The target was a universal stress protein from Syntrophobacteraceae: MIQRILVAFRFSQAAMAALKMAAHLARVHGARLQVFHALDYRLLHPQTPDERVLQMTREAEERFTRECRPLLEGVWHYGFNCWEADPAVEVVKLAEETRADLVVVGCHQVGDRPGITRLGMIGITIAQTAPCSVLLVPCPREPKEASSP

The starting antibody Fv, with its heavy (H:) and light (L:) chains each numbered sequentially, was: VH: DVQLQESGPSLVKPSQTLSLTCSVTGDSIFEYFISWIRKFPGNRLEYMGFVLPTGIARYNPSLKSRISITRDTSKNQYYLDLNSVTTEDTATYYCANSRLAYWGQGTLVTVSA VL: DIVLTQSPATLSVTPGNSVSLSCRASQSRGNELHWYQQKSHESPRLLIKYAERRMSGIPSRFSGSGSGTDFTLSINSVETEDFGMYFCQQGRRPSKTFGGGTKLEIK

Computed backbone of the complex, before any changes:
């Protein structure tokens, strides 16, 4: 039974596809939706001031409100959180803490072959260590150039 | 800025319920995980538990049947209730954000007859 | 649960000298171990996150190292304002989150 969905989110096309799928499932099941965006601590300058990290968190919250909240219409209960973390580790912790039934992660399509997708190191770690089912959502394929006659 | 401030009684009698409030200034729409931590007179820190954005709380097993952590999102307030206190519950009580980077000033609670 | 063991329990030092404080985890932590300072009458202050990343505003004489199970906080040329308690911390699991602490005191 799906009652609590956690989305491992970043502002990317693949993650938007994952969010849309998670929102659909949340509507169908009446599930609570939690969206988490990690500010990956490995990508921040070691001396980044706390004030800057808080600013980045607020910028993410504003961006989520602007770009993503329209996708969540009809979702009974949802939240968005963003903070500095190790992304995969933090998603697994949140899944345990929220008693998530499902973690949703986006995948990238690799190359030009249909059906070939690549799960990055973050997604691999989540799939291997999550305490619940993991749903992998492929990014919609960019349209290819029309075939030459 | 995020600011946290604990409030509540400084003296509680044994067997009573200790009730504290954490007031958070800042974001009401994007909820922080709020944690409660206490420091005993011997300088040992104990992580008591936290409440999630969904309202679900996780507790230190040593406190499991005595502790409740709740929230009122309309007031940006978070509450700690510790039932059936004894003198061993005498400590300074802190609330902190989920990253444990921002802590309240702490409130000393003495449990004494 | 993961146990954090800090040593020594008390460390007496003359200002100007350098010290190292140890934190050992009963299971591997990777880099997810954090260091806090608590001076008398103050709230804990986060010094080092993720084993080695010094927080903004923390003097460069503080440094962290280690990974896995063995972690060290180093203080080069201890100053009088550095005396107090130091804790290691393993995230936010509700049990055994903090080590027992090391008290840094004047010799």
């Amino acid at each position: 039974m799906i009652q609590r969905i956690l989305v491992a989110f970043r502002f990317s096309q693949a993650a938007m596809a994952a969010l849309k799928m998670a929102a659909h499932l949340a509507r169908v099941h009446g599930a609570r939706l939690q969206v988490f965006h990690a500010l990956d601590y490995r990508l921040l300058h070691p001396q980044t001031p706390d004030e800057r990290v808080l600013q980045m968190t607020r910028e993410a919250e504003e961006r989520f409100t602007r770009e993503c909240r329209p996708l969540l219409e009809g979702v009974w209960h949802y939240g968005f959180n963003c903070w500095e973390a190790d992304p995969a580790v933090e998603v697994v912790k949140l899944a345990e803490e929220t008693r998530a039934d499902l973690v949703v992660v986006g995948c990238h399509q690799v190359g030009d072959r249909p059906g070939i997708t690549r799960l990055g190191m973050i997604g691999i770690t989540i799939a291997q260590t999550a305490p619940c089912s993991v749903l992998l959502v492929p990014c919609p394929r960019e349209p290819k150039e029309a075939s030459s006659p | 800025d995020v600011q946290l401030q604990e409030s509540g009684p400084s003296l509680v009698k044994p067997s009573q319920t200790l009730s504290l409030t954490c007031s958070v200034t800042g974001d009401s729409i994007f909820e922080y995980f709020i944690s409660w931590i206490r420091k005993f007179p011997g300088n040992r820190l104990e992580y008591m538990g936290f409440v999630l954005p969904t309202g679900i709380a996780r507790y230190n097993p040593s406190l499991k049947s005595r502790i409740s952590i709740t929230r009122d999102t309309s007031k940006n307030q978070y509450y700690l209730d510790l039932n059936s206190v004894t003198t061993e519950d005498t400590a300074t009580y802190y609330c902190a954000n989920s990253r444990l980077a921002y802590w309240g000033q702490g409130t000393l609670v003495t449990v004494s007859a | 649960d993961i146990v954090l063991t800090q040593s020594p329990a008390t460390l007496s030092v003359t200002p100007g000298n350098s010290v190292s404080l140890s934190c050992r985890a009963s299971q591997s932590r990777g880099n997810e171990l954090h260091w806090y300072q608590q001076k008398s009458h103050e709230s804990p202050r986060l010094l080092i996150k993720y084993a080695e990343r010094r927080m903004s505003g923390i003097p460069s004489r503080f440094s962290g190292s280690g990974s896995g199970t063995d972690f060290t906080l180093s203080i080069n040329s201890v100053e009088t304002e550095d005396f107090g308690m130091y804790f290691c911390q393993q995230g936010r699991r509700p049990s055994k989150t903090f080590g027992g602490g090391t008290k840094l005191e004047i010799k």

All structures and outcomes below were computed, and none was confirmed by experiment.

The first step combined H:Phe30 to Arg, H:Glu31 to Gln, H:Phe33 to Arg and L:Arg53 to Tyr, and the variant was predicted to bind far less strongly than the starting design. No reliable pose emerged. Originally, H:Phe30 had rested on target Glu61, H:Phe33 had covered target Trp83 and Leu94, and L:Arg53 had hydrogen-bonded to the target backbone at Tyr41 and Leu44. Disturbing any of these could have been costly, and the start remained the working design.

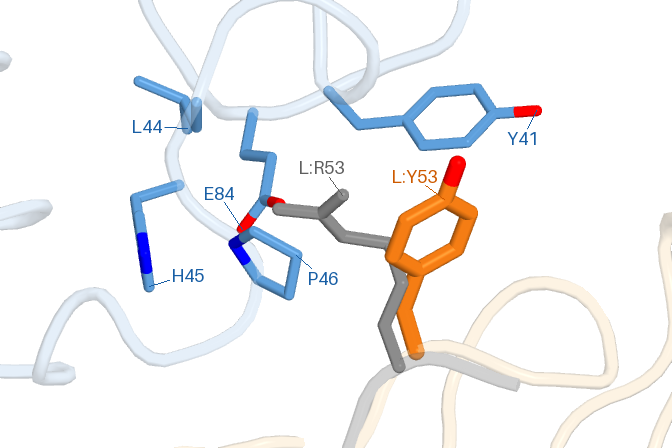
L:Arg53 to Tyr overlaid on the earlier pose, with the old side chain gray, the new one orange, and target Tyr41, Leu44 and Pro46 blue. Each close-up shows one of several predicted models, with close polar atoms joined by dashes; some don't hold up in repeat predictions, and the text doesn't count them.

Carrying H:Phe33 to Arg and L:Arg53 to Glu, the binder was greatly impaired in predicted binding and could not be placed with confidence. Arginine probably suited the nonpolar patch at target Trp83 and Leu94 poorly, while a glutamate side chain could not donate hydrogen bonds to backbone carbonyls.

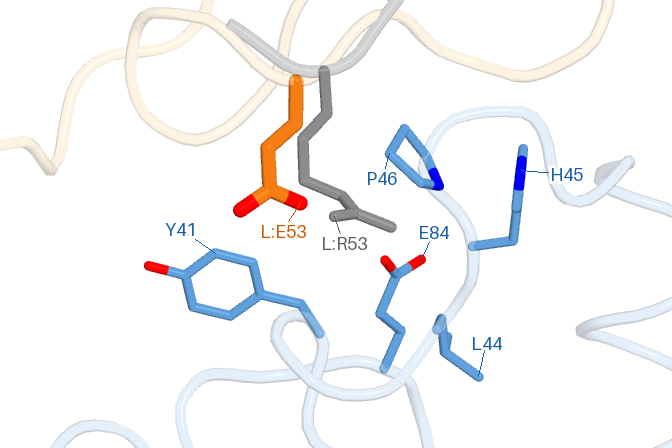
L:Arg53 to Glu overlaid on the earlier pose, beside target Tyr41, Leu44 and Glu84.

With H:Phe30 to Ser, H:Phe33 to Tyr, H:Leu52 to Thr and L:Arg92 to Phe, computed binding fell sharply. The heavy-chain residues had all packed against the target, H:Leu52 at Glu97 and Thr98, whereas L:Arg92 had lacked a steady partner. Without a dependable pose, the loss could not be traced.

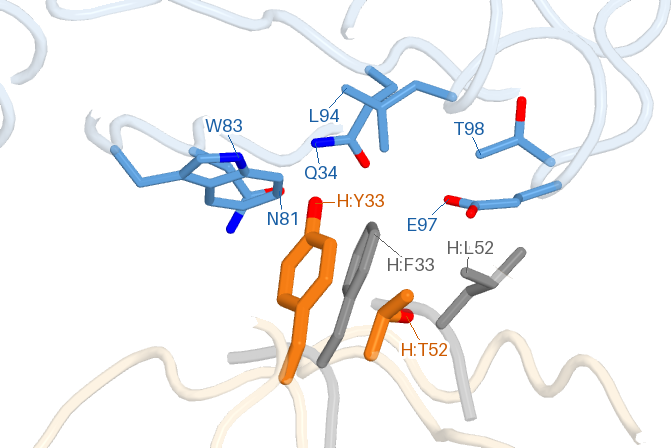
H:Phe33 to Tyr and H:Leu52 to Thr overlaid on the earlier pose, near target Trp83, Leu94 and Thr98.

The variant with H:Arg58 to Thr and L:Lys49 to Phe was predicted to perform worse than the working design. Its pose was uncertain. H:Arg58 had only grazed target Glu96 and Glu97, but the framework residue L:Lys49 had formed a salt bridge with target Glu84, making its lost charge the likelier cause.

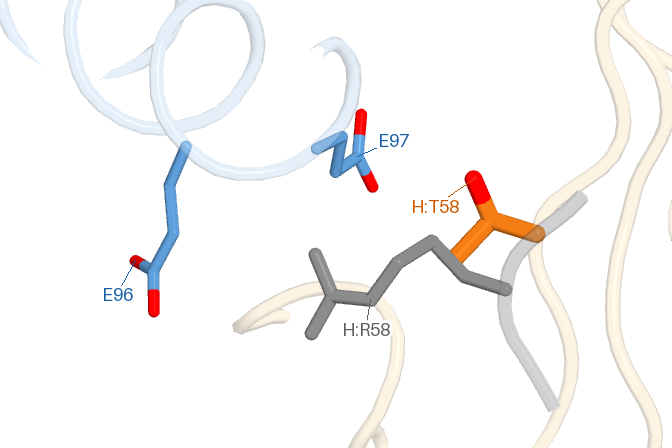
H:Arg58 to Thr beside target Glu96 and Glu97.

Pairing H:Arg99 to Lys with L:Ser56 to Ala was strongly unfavorable for modelled binding and left the pose unresolved. H:Arg99, in CDR-H3, had lain against target Trp83, and L:Ser56 against target Pro49. Both substitutions were conservative, and these contacts did not explain so large a loss.

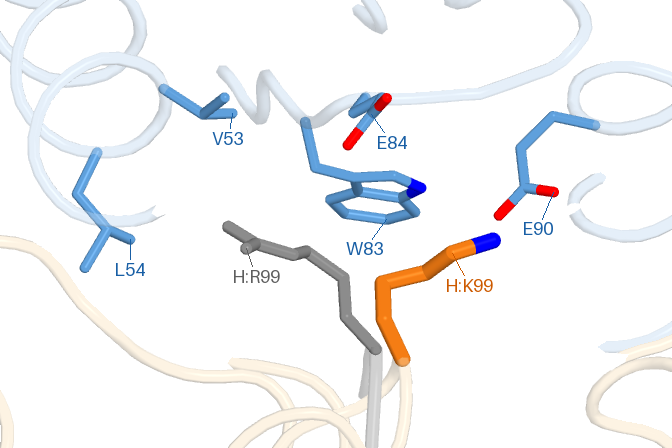
H:Arg99 to Lys near target Leu54, Trp83 and Glu84.

With H:Pro53 to Phe and H:Ile56 to Asp in CDR-H2, the binder seemed, in the prediction, to bind more strongly. Proline had only brushed target Asn81, whereas phenylalanine packed against target Gln34 and His77 and hydrogen-bonded to the latter through its backbone. Aspartate replaced nonpolar contact at target Arg4 with salt bridges to target Arg4 and Arg99, plausibly a better match for this basic patch. The pose shifted, and the pair entered the working design.

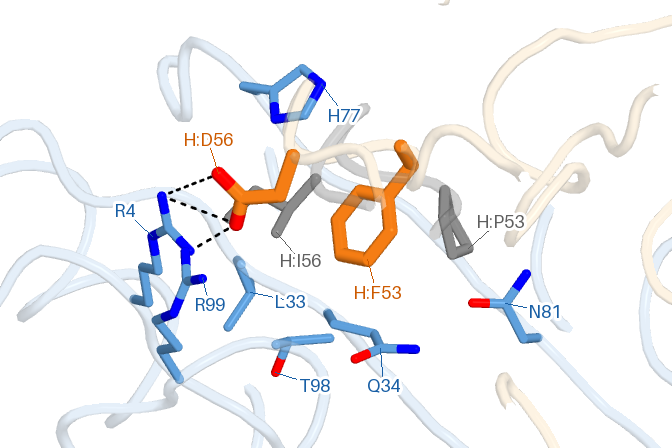
H:Ile56 to Asp and H:Pro53 to Phe with target Arg4, Gln34, His77 and Arg99.

Carrying H:Ile29 to Arg, H:Thr54 to Ser, H:Asp56 to Leu and L:Arg92 to Gly, the binder was impaired in predicted binding relative to the new working design. H:Ile29 had nestled against target Phe64, Arg69 and Tyr78; in the shifted pose, its replacement lay near target Arg58, where repulsion was likely. H:Ser54 lost hold of target Arg32, and H:Leu56 traded salt bridges for contact with target Thr98.

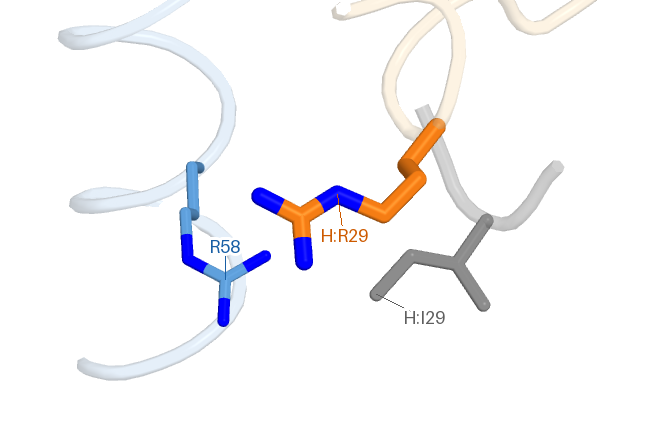
H:Ile29 to Arg near target Arg58, with the old binder overlaid on the new pose.

After H:Asp27 to Glu, L:Lys49 to Tyr and L:Met55 to Tyr, computed binding dropped steeply, with no trustworthy pose. H:Asp27 had paired with target Arg69, L:Lys49 with target Asp50 and Glu84, and L:Met55 had touched that same Asp50. Bulky neutral rings may have fitted this acidic patch poorly.

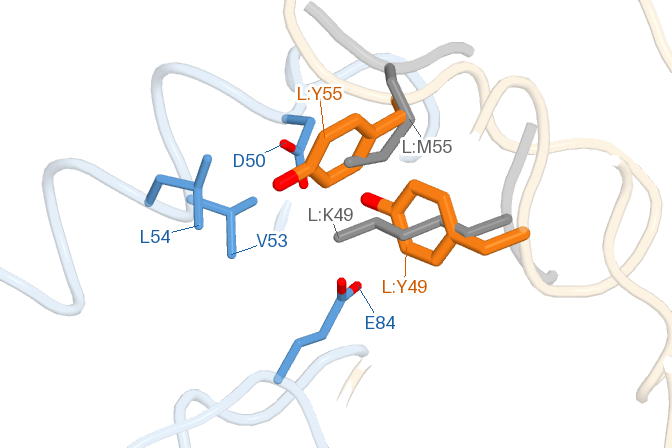
L:Lys49 to Tyr and L:Met55 to Tyr overlaid on the earlier pose, near target Asp50 and Glu84.

The variant with H:Phe30 to Pro and H:Arg99 to Tyr performed far worse in the prediction, and its placement was unclear. H:Arg99 had only skimmed target Thr57, but H:Phe30 had packed against target Glu61 and Phe80 and made a backbone hydrogen bond to target Asn81. Proline removed the aromatic ring and may also have distorted CDR-H1.

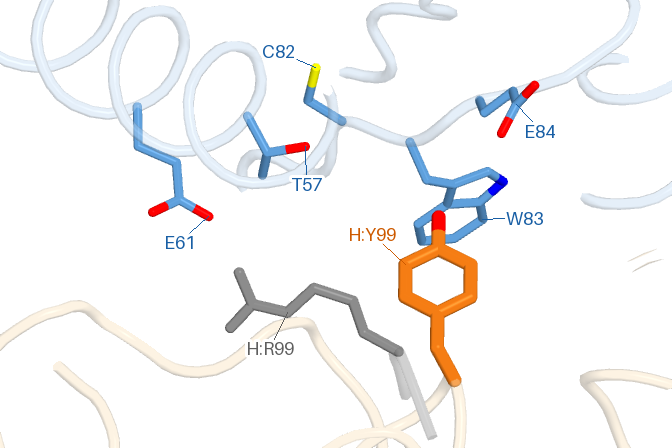
H:Arg99 to Tyr overlaid on the earlier pose, near target Thr57, Glu61 and Trp83.

Together, H:Ile29 to Lys, H:Tyr32 to Leu, H:Phe53 to Ser and L:Arg53 to Ser were highly unfavorable for predicted binding. No clear pose was found. All had been interface residues, with H:Tyr32 lying across target Trp83 and Leu94 and hydrogen-bonding to target Glu97, and L:Arg53 pairing with target Glu84. The step probably removed too much packing and polar contact at once.

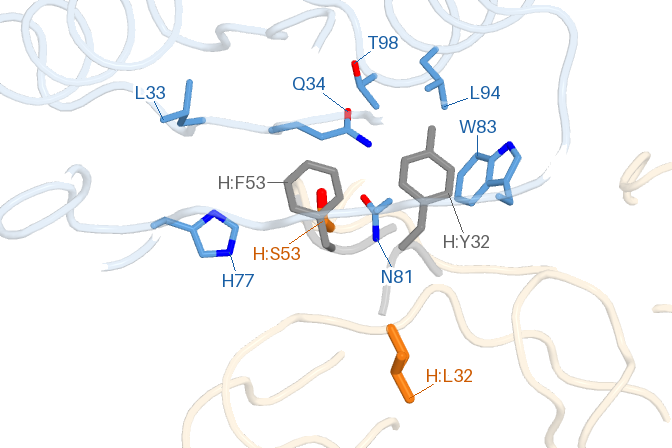
H:Tyr32 to Leu and H:Phe53 to Ser overlaid on the earlier pose, near target Gln34, His77 and Trp83.

The variant with H:Leu52 to Thr, H:Thr54 to Phe and H:Arg58 to Asn was expected to bind far more strongly than the working design. H:Phe54 kept the backbone hydrogen bond to target Arg32 and extended its packing along the strand to Leu33 and Gln34. H:Thr52 touched target Glu97 as well as Thr98. H:Asn58 preserved a hydrogen bond to the backbone of target Glu97 without holding a positive charge beside target Arg99. Broader packing and reduced repulsion may both have helped, although the pose also moved. All three substitutions were kept.

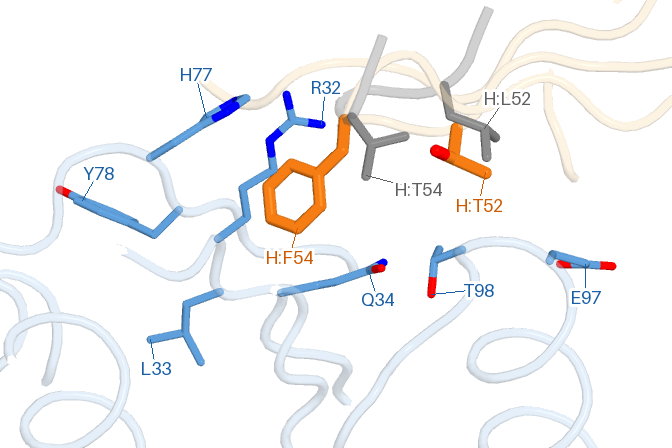
H:Thr54 to Phe and H:Leu52 to Thr with target Arg32, Gln34, Glu97 and Thr98.

Carrying H:Phe50 to Tyr, L:Ser56 to His and L:Arg92 to Trp, the binder was severely impaired in modelled binding. H:Tyr50 scarcely reached target Glu97, on which phenylalanine had rested, and L:Trp92 offered only packing where arginine had made salt bridges to target Glu90 and Glu97. New contacts from L:His56 to target Asp50 and Glu51 apparently did not compensate.

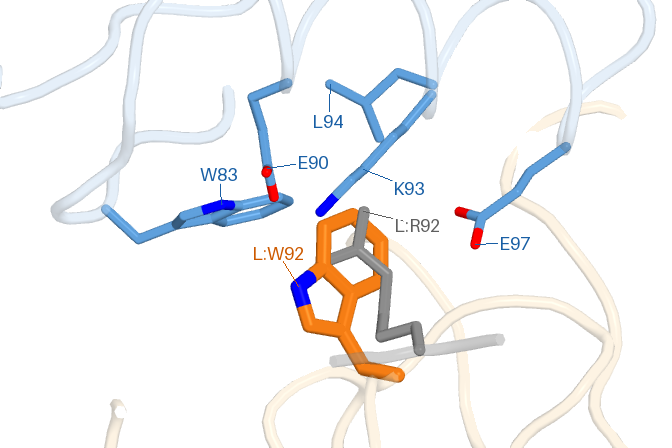
L:Arg92 to Trp near target Glu90, Lys93 and Glu97.

With H:Thr52 to Tyr and L:Met55 to Arg, computed binding stayed about level. The tyrosine hydrogen-bonded to target Arg99 and the backbone of Thr98, and the arginine turned a glancing contact with target Asp50 into a salt bridge. Losses elsewhere, including the hydrogen bond from H:Phe54 to target Arg32, may have offset these gains. Neither substitution was kept.

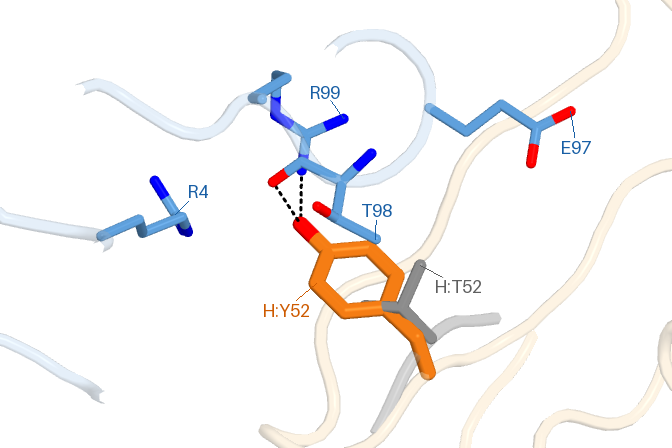
H:Thr52 to Tyr beside target Glu97, Thr98 and Arg99.

The variant with H:Glu31 to Arg, H:Ser98 to Tyr, H:Arg99 to Gln and L:Asn31 to Asp was predicted to perform better than the working design. Where serine had hardly reached target Trp83, H:Tyr98 packed against target Trp83, Lys93 and Glu97 and hydrogen-bonded to the glutamate. H:Gln99 stayed on target Trp83, and L:Asp31 gained a hydrogen bond to target Tyr41. These gains seemingly outweighed the contacts lost at H:Phe30 and H:Arg31 as the pose shifted. All four substitutions were carried forward.

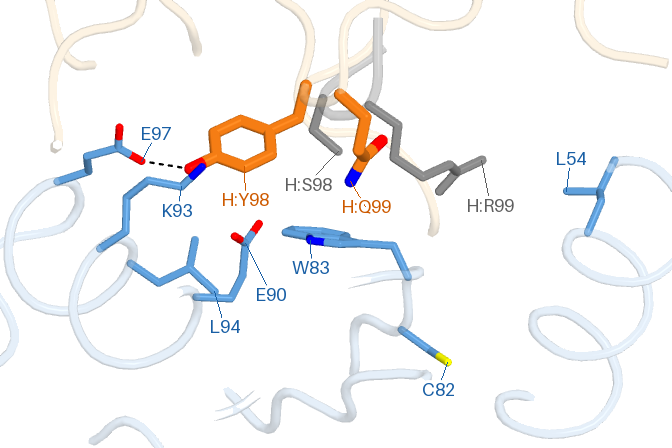
H:Ser98 to Tyr and H:Arg99 to Gln with target Trp83, Lys93 and Glu97.

Combining H:Arg31 to Ala, H:Asp56 to Glu, L:Arg53 to Ile and L:Pro94 to Val was very unfavorable for predicted binding. In an altered pose, the longer H:Glu56 paired with target Arg99 instead of Arg32. L:Ile53 still touched target Tyr41 but lost the hydrogen bond to its backbone. Either change could have contributed.

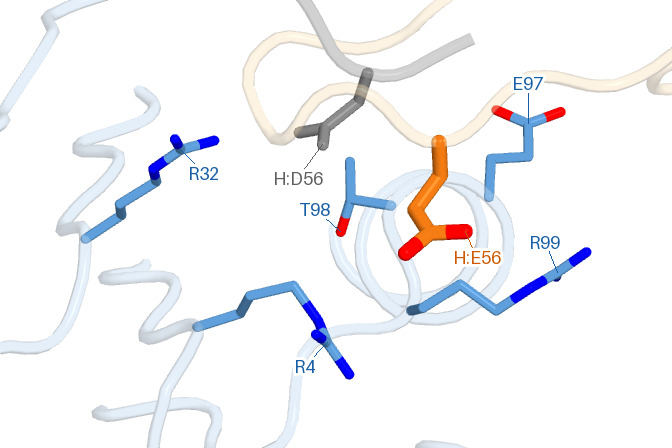
H:Asp56 to Glu near target Arg4, Arg32 and Arg99.

With H:Tyr98 to Phe and L:Lys49 to His, the modelled binder seemed to bind far less strongly. Phenylalanine retained aromatic packing but lacked the hydroxyl to bond with target Glu97. Histidine rested on target Tyr41, giving up the salt bridges to target Asp50 and Glu84. Packing apparently could not replace these polar interactions, though their separate costs were unknown.

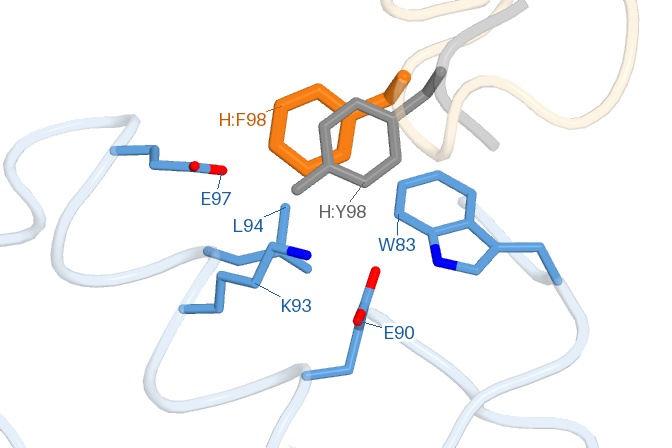
H:Tyr98 to Phe near target Trp83, Leu94 and Glu97.

The best design was therefore that of the fourteenth step, predicted to bind far better than the start: VH: DVQLQESGPSLVKPSQTLSLTCSVTGDSIFRYFISWIRKFPGNRLEYMGFVTFFGDANYNPSLKSRISITRDTSKNQYYLDLNSVTTEDTATYYCANYQLAYWGQGTLVTVSA VL: DIVLTQSPATLSVTPGNSVSLSCRASQSRGDELHWYQQKSHESPRLLIKYAERRMSGIPSRFSGSGSGTDFTLSINSVETEDFGMYFCQQGRRPSKTFGGGTKLEIK

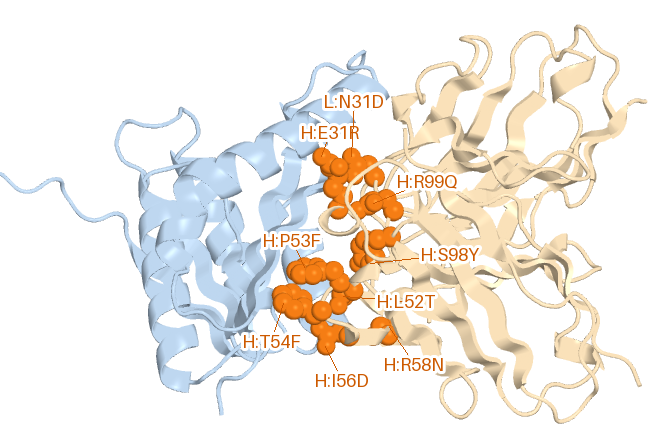
The final complex, with the target pale blue, the binder pale orange and the side chains that differ from the start as orange spheres.

Overall, the predictions favored aromatic side chains at H:Phe33, H:Phe50 and H:Tyr98 over target Trp83, Leu94 and Glu97, with a hydroxyl available to the glutamate. They also favored H:Phe53 and H:Phe54 against the target strands bearing Gln34 and His77, a short acid at H:Asp56 beside the target's arginines, and neutral H:Asn58 nearby. In the light chain, they favored positive L:Lys49 facing target Asp50 and Glu84, and hydrogen bonds from L:Asp31 and L:Arg53 to target Tyr41.

The predictions disfavored replacing L:Lys49 with a ring, putting a positive charge at H:Ile29, and giving up H:Phe30, H:Phe33 or L:Arg53. Because every step changed several residues, each of these preferences remained an inference from combined substitutions.